Reviewing an antibody Fv against an Anaerolineales monooxygenase

The target is an antibiotic biosynthesis monooxygenase from an Anaerolineales bacterium, possibly a single domain of it, and the binder is an antibody Fv. All structures here are predictions, and every shift in binding is a model's judgment of them, with nothing measured.

Target sequence: MYGTIAKVTAQPDKIEALRALAARLELAPGQIARYVYRMDANPQEYMLVAVFENRAAYQANATSPAQHKRFMELRSLLTADPEWHDGDIVDSQVQ

Starting design: VH: EVQLVESGGSVVQPGRALRLSCAASGITLSEYNMYWVRQAPGKGLEWLGVILTIASKTYYADSVKGRFTISRDNSKNTLYLQMNSLRIEDTAVYYCAKDLGKNDPHSREMAVWGQGTTVTVSS VL: QSVLTQPRSVSGSPGQSVTISCTGTSSDDIWADFVSWYQQHPGKAPKFMIYDAIKRPSGVPDRFSGSKSGNTASLIISGLQAEDEADYYCSSLDDDGAVVFGGGTQLTVL

Numbering runs sequentially along each chain rather than following an antibody scheme. Binder residues are marked heavy or light, and all others belong to the target.

The starting design sits across a helical stretch of the target and the loop and strand that follow. In CDR-H2, heavy I54 lies against Q59 and T63, heavy K57 also meets T63, and heavy Y59 hydrogen-bonds to the T63 backbone. In CDR-H3, heavy H106 nestles among Q67, H68 and F71 and hydrogen-bonds to H68, while heavy D104 rests on W84 and hydrogen-bonds to it. Light I30, F34 and L93 gather around M72, and light K55 bonds to the T79 backbone. Heavy E109 and light D52 form salt bridges with R75, and both, like heavy D104, lie near the acidic D81.

Each candidate is built on the incumbent, the best design so far, and compared with it.

1. Heavy I54D, heavy A55L and light K55I together give weaker predicted binding. In the incumbent, heavy I54 covers Q59 and T63, heavy A55 grazes Q59, and light K55 bonds to the T79 backbone. The model cannot place the candidate reliably, so its new contacts are unknown. Putting a charge at a packing position or removing the lysine's hydrogen-bond donor could each be costly. The starting design remains the incumbent.

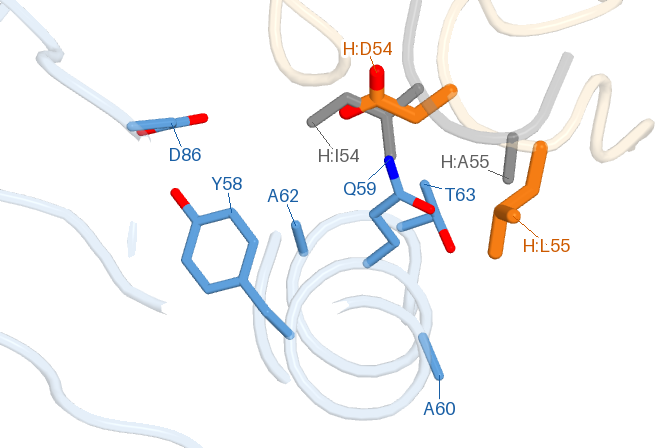
Heavy I54D and A55L near target Q59, A62 and T63, with old side chains in gray, new ones in orange and target residues in blue. The close-ups each come from a single predicted structure, whose polar contacts are dashed; a bond that most other predictions lack is treated as absent in the text.

2. Light L93E is computed to be favorable. The leucine in CDR-L3 lies against M72. Glutamate keeps that contact and adds a hydrogen bond to H68, while heavy Y59 gains contact with P65. Engaging H68 probably explains the gain, since glutamate has both a short carbon stem for packing and a tip that can pair with histidine. This candidate becomes the incumbent.

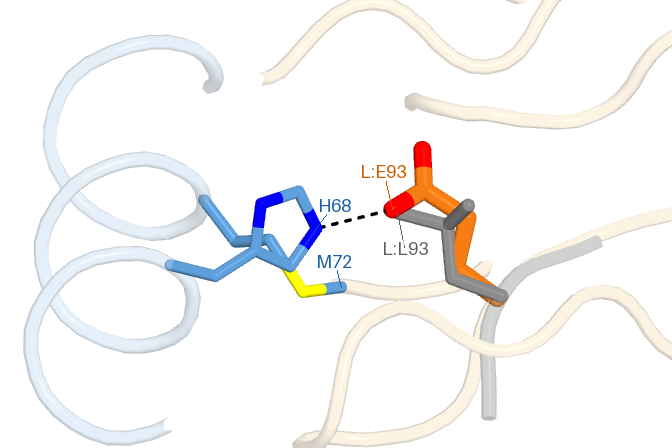
Light L93E with target H68 and M72.

3. With heavy I54Y, Y59R and R108K, the design is far less likely to bind, by the model. These positions supply the incumbent's contacts with Q59 and T63, with the T63 backbone and P65, and with H68, respectively. No dependable pose emerges. A bulky ring replacing isoleucine, a flexible cation replacing tyrosine and a shorter basic side chain are all possible causes, and none is carried forward.

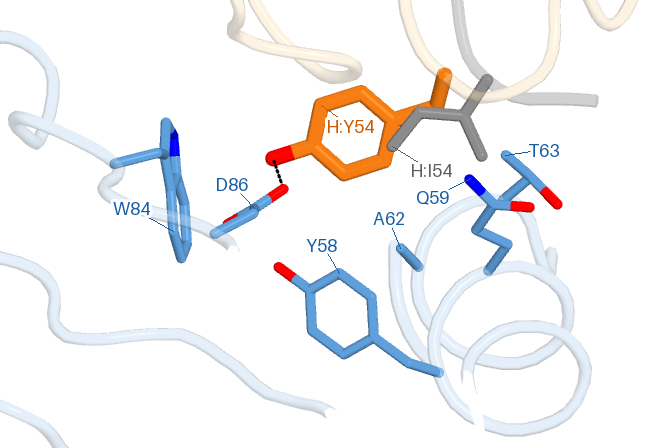
Heavy I54Y with target Q59, A62, T63 and D86.

4. The combination of light D52N, E93A and G97D is computed to be strongly unfavorable. Asparagine cannot keep the salt bridge from light D52 to R75, and alanine cannot make the bond from light E93 to H68. The aspartate introduces a charge where light G97 only brushes H68. With the pose uncertain, these remain chemical expectations, and the incumbent stands.

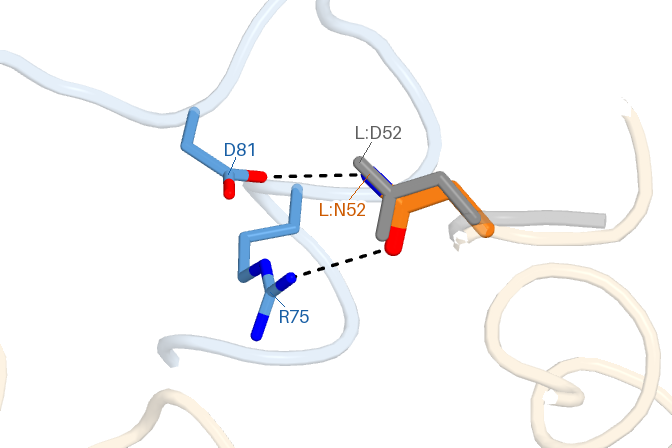
Light D52N with target R75 and D81.

5. Predicted binding is much weaker with heavy R108S. The arginine reaches from CDR-H3 to lie against H68, and with serine the model no longer settles on a pose. Because this change comes alone, it shows that the position matters, plausibly because a long side chain bridges a gap that serine cannot. Arginine stays.

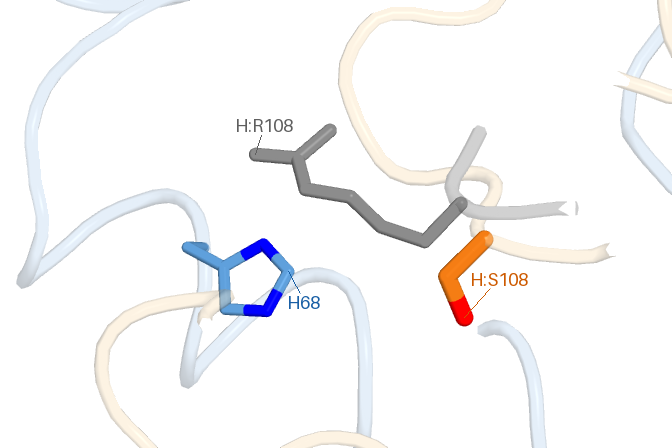
Heavy R108S with target H68.

6. Heavy D99S, G101S and D104N make the design more likely to bind, by the model. Heavy D104 puts a negative charge beside D81, whereas the neutral asparagine hydrogen-bonds to D81 and still rests on W84, though without the former bond to it. Heavy S101 also bonds to D81, where glycine had no stable contact. Heavy position 99 stays clear of the target with either residue. Replacing repulsion with hydrogen bonding is a likely explanation, but the changes share the credit, and all three enter the incumbent.

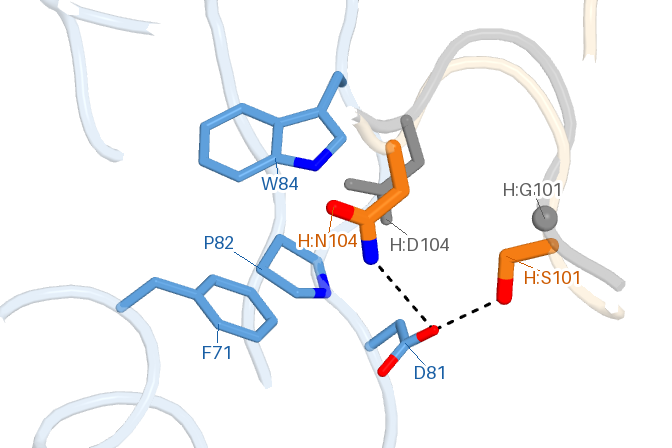
Heavy D104N and G101S with target F71, D81 and W84.

7. Heavy E31D leaves predicted binding essentially unchanged. Neither acid makes a lasting contact from this CDR-H1 position, so shortening the side chain appears to matter little. The incumbent keeps glutamate.

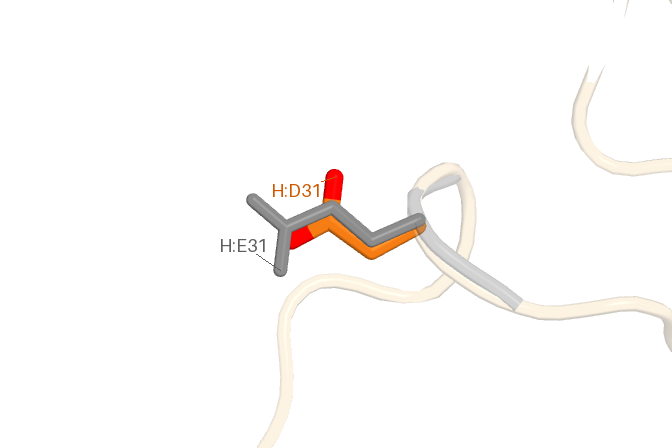
Heavy E31D, with no target residue near enough to be drawn.

8. Heavy T53N, light E93V and light G97L together yield stronger predicted binding. Light V93 gives up the glutamate's hydrogen bond and its M72 contact but sits against H68. Light L97 covers P65 and H68, where glycine hardly reached the surface. Heavy position 53 makes no steady contact before or after.

CDR-H3 contacts shift too. Heavy R108 leaves H68 for a salt bridge with D81, which also brings it near the like-charged R75. Heavy N104 gains a bond to W84, and heavy S101 loses its bond to D81. Nonpolar cover over the proline and histidine rings may drive the gain, though this candidate cannot separate the contributions. It becomes the incumbent.

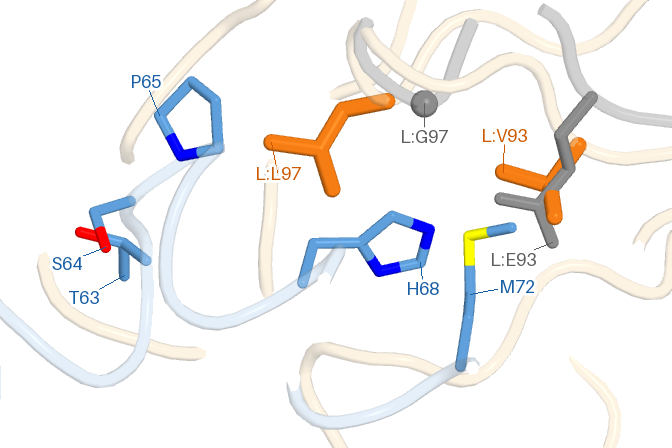
Light E93V and G97L with target P65, H68 and M72.

9. Heavy I54S, heavy N104L and light L97I are computed to be highly unfavorable as a set. Serine only skims Q59 and T63. Leucine at heavy 104 cannot hydrogen-bond to D81 or W84 through its side chain, and it loses the packing against W84 too. Light I97 retains the contacts with P65 and H68, which makes the heavy changes the likelier causes. Light D94 gains a backbone bond to H68, while light K55 loses its bond to T79. The incumbent is retained.

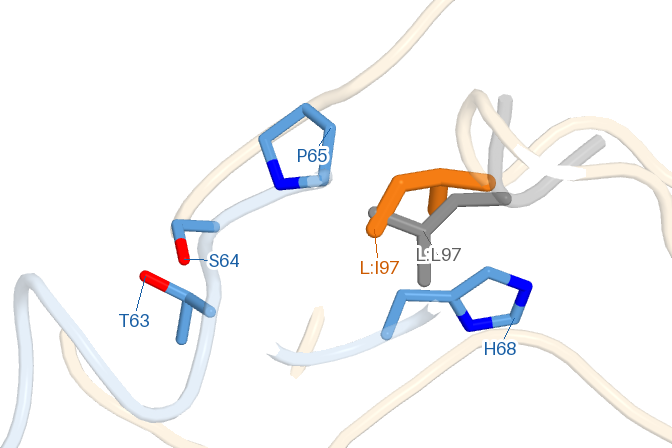
Light L97I with target T63, S64, P65 and H68.

10. Light L97G leaves the design much less likely to bind, by the model. Glycine abandons P65 and only just reaches H68. The heavy R108 salt bridge and the bond from heavy N104 to W84 disappear, and heavy E109 lies near D81 again, although heavy S101 recovers its bond there. This reversal isolates the value of light L97, which seems both to cover the helix and to support the CDR-H3 arrangement. Leucine stays.

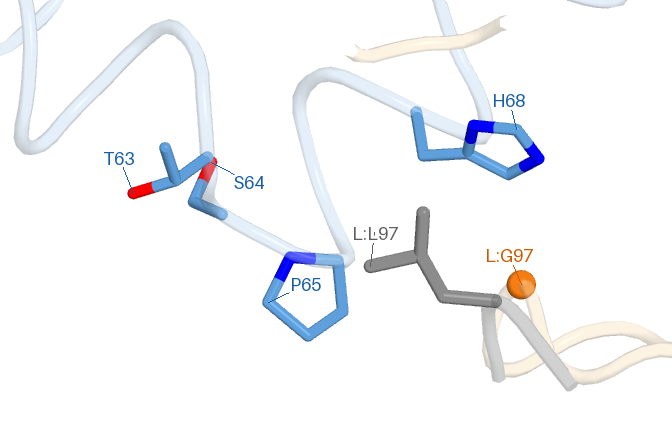
Light L97G with target T63, S64, P65 and H68.

11. For heavy R108N, light F34S and light K55G, predicted binding is far weaker. Asparagine loses the salt bridge to D81 and merely brushes H68. Serine cannot replace the phenyl ring against M72 and R75, and glycine drops the bond to T79. The pose shifts, moving heavy I54 off T63 and onto Y58, and heavy Y59 off P65. New contact between heavy S101 and D81 apparently cannot offset shrinking these side chains, so the incumbent holds.

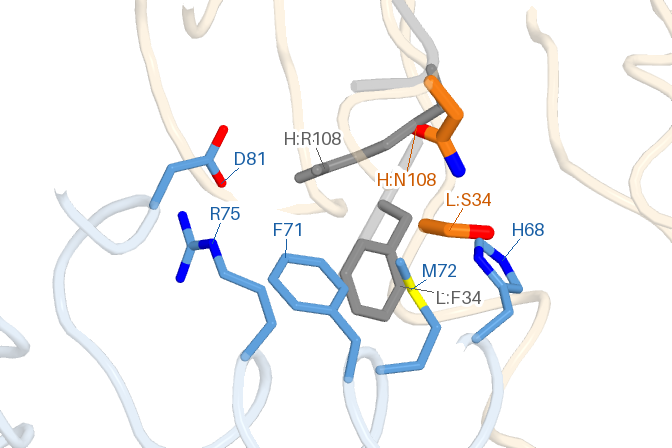
Heavy R108N and light F34S with target H68, M72, R75 and D81.

12. Heavy L52Q, heavy Y59F and light D94I are computed to be very unfavorable. Heavy L52 rests against T63, which glutamine scarcely reaches. Phenylalanine lacks the hydroxyl that heavy Y59 offers the T63 backbone, and its ring also leaves P65. Light position 94 goes from grazing H68 and M72 to no stable contact. Light V93 loses H68 and light L97 loses P65, suggesting a general loosening along the helix that cannot be pinned on one change. None is kept.

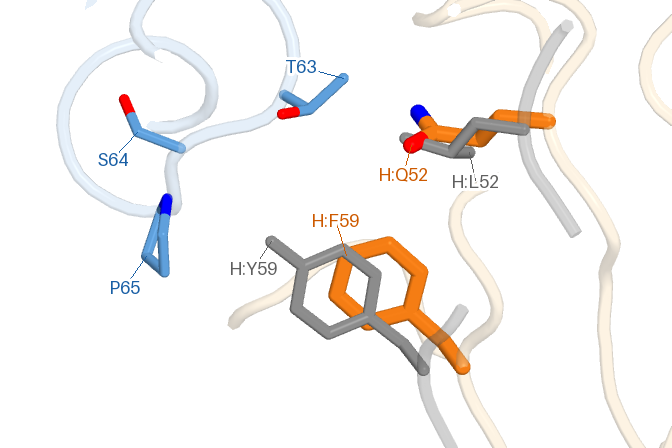
Heavy Y59F and L52Q with target T63, S64 and P65.

13. With heavy Y59Q, heavy H106A and light I30V, the model rates binding far less likely. Glutamine removes the ring beside T63 and P65, alanine removes the histidine seated among Q67, H68 and F71, and valine shortens the side chain meeting M72. Losing the histidine looks the most disruptive, but there is no trustworthy pose to check that against. The incumbent continues.

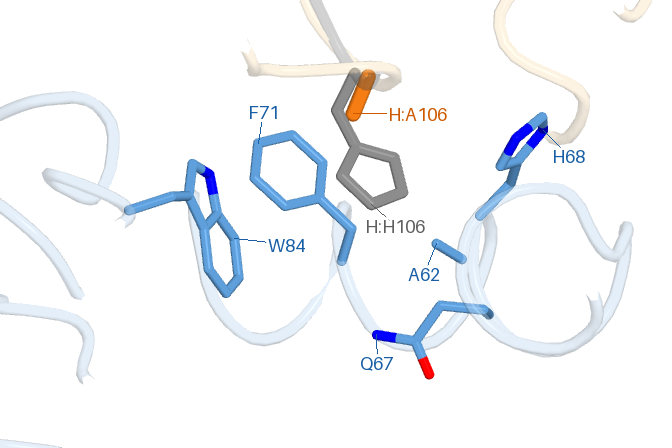
Heavy H106A with target Q67, H68, F71 and W84.

14. Heavy I54R makes predicted binding much weaker. Arginine exchanges the packing against Q59 and T63 for a salt bridge with D86, while heavy S101 bonds to D81 and heavy P105 meets A62. The added contacts do not account for the decline. Compact nonpolar packing seems worth more here than an ion pair, a reading consistent with the aspartate, tyrosine and serine candidates. Isoleucine stays.

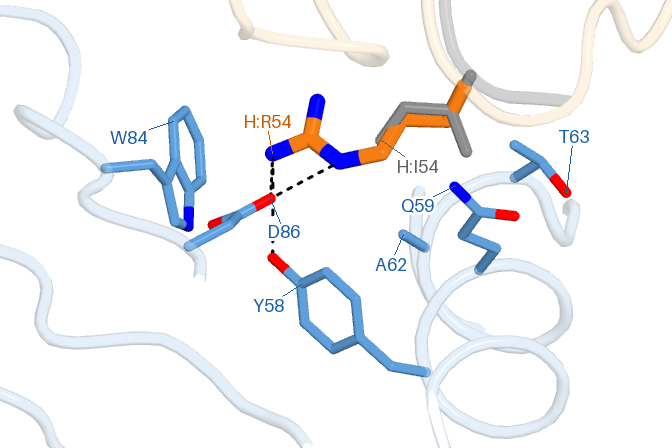
Heavy I54R with target Q59, T63 and D86.

15. Heavy N104D, heavy R108S and light D33N are computed to be markedly unfavorable. Aspartate keeps the packing and hydrogen bond with W84 but again confronts D81 with a like charge. Serine removes the salt bridge to D81, and heavy E109 also lies close to that acid. Light V93 loses H68, while light position 33 only grazes S76 with either residue. Unbalanced negative charge around D81 is a plausible cause, and the incumbent is unchanged.

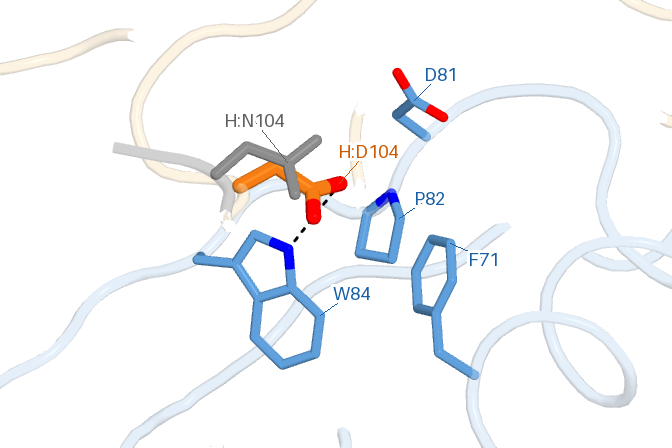
Heavy N104D with target F71, D81 and W84.

The best design overall is candidate 8, with a confidently modelled interface and far stronger predicted binding than the start. It carries heavy T53N, D99S, G101S and D104N, and light L93V and G97L.

Final design: VH: EVQLVESGGSVVQPGRALRLSCAASGITLSEYNMYWVRQAPGKGLEWLGVILNIASKTYYADSVKGRFTISRDNSKNTLYLQMNSLRIEDTAVYYCAKSLSKNNPHSREMAVWGQGTTVTVSS VL: QSVLTQPRSVSGSPGQSVTISCTGTSSDDIWADFVSWYQQHPGKAPKFMIYDAIKRPSGVPDRFSGSKSGNTASLIISGLQAEDEADYYCSSVDDDLAVVFGGGTQLTVL

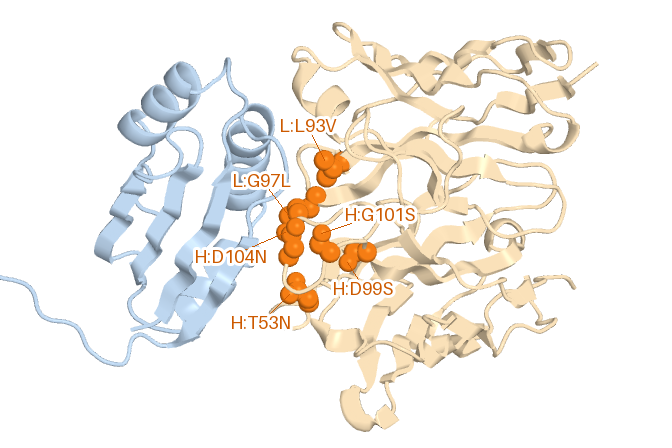
The whole final complex, with the target in pale blue, the binder in pale orange and side chains that differ from the start as orange spheres.

Along the target's helical stretch, the predictions favor close nonpolar packing with a few well-placed hydrogen bonds. Heavy I54 against Q59 and T63 and light L97 over P65 and H68 have the clearest support, each having been tested alone. The preferred design also has leucine at heavy 52, tyrosine at heavy 59 for the T63 backbone, histidine at heavy 106 among Q67, H68 and F71, valine at light 93 against H68, and light I30 and F34 against M72. Evidence for these comes from contacts and combined changes.

Around D81, the predictions favor a neutral hydrogen-bonding side chain such as asparagine at heavy 104 and a long arginine at heavy 108, with light D52 paired to R75 and light K55 reaching the T79 backbone. They argue against adding negative charge beside D81, shrinking the side chains that carry the interface, and trading the packing at heavy 54 for a salt bridge.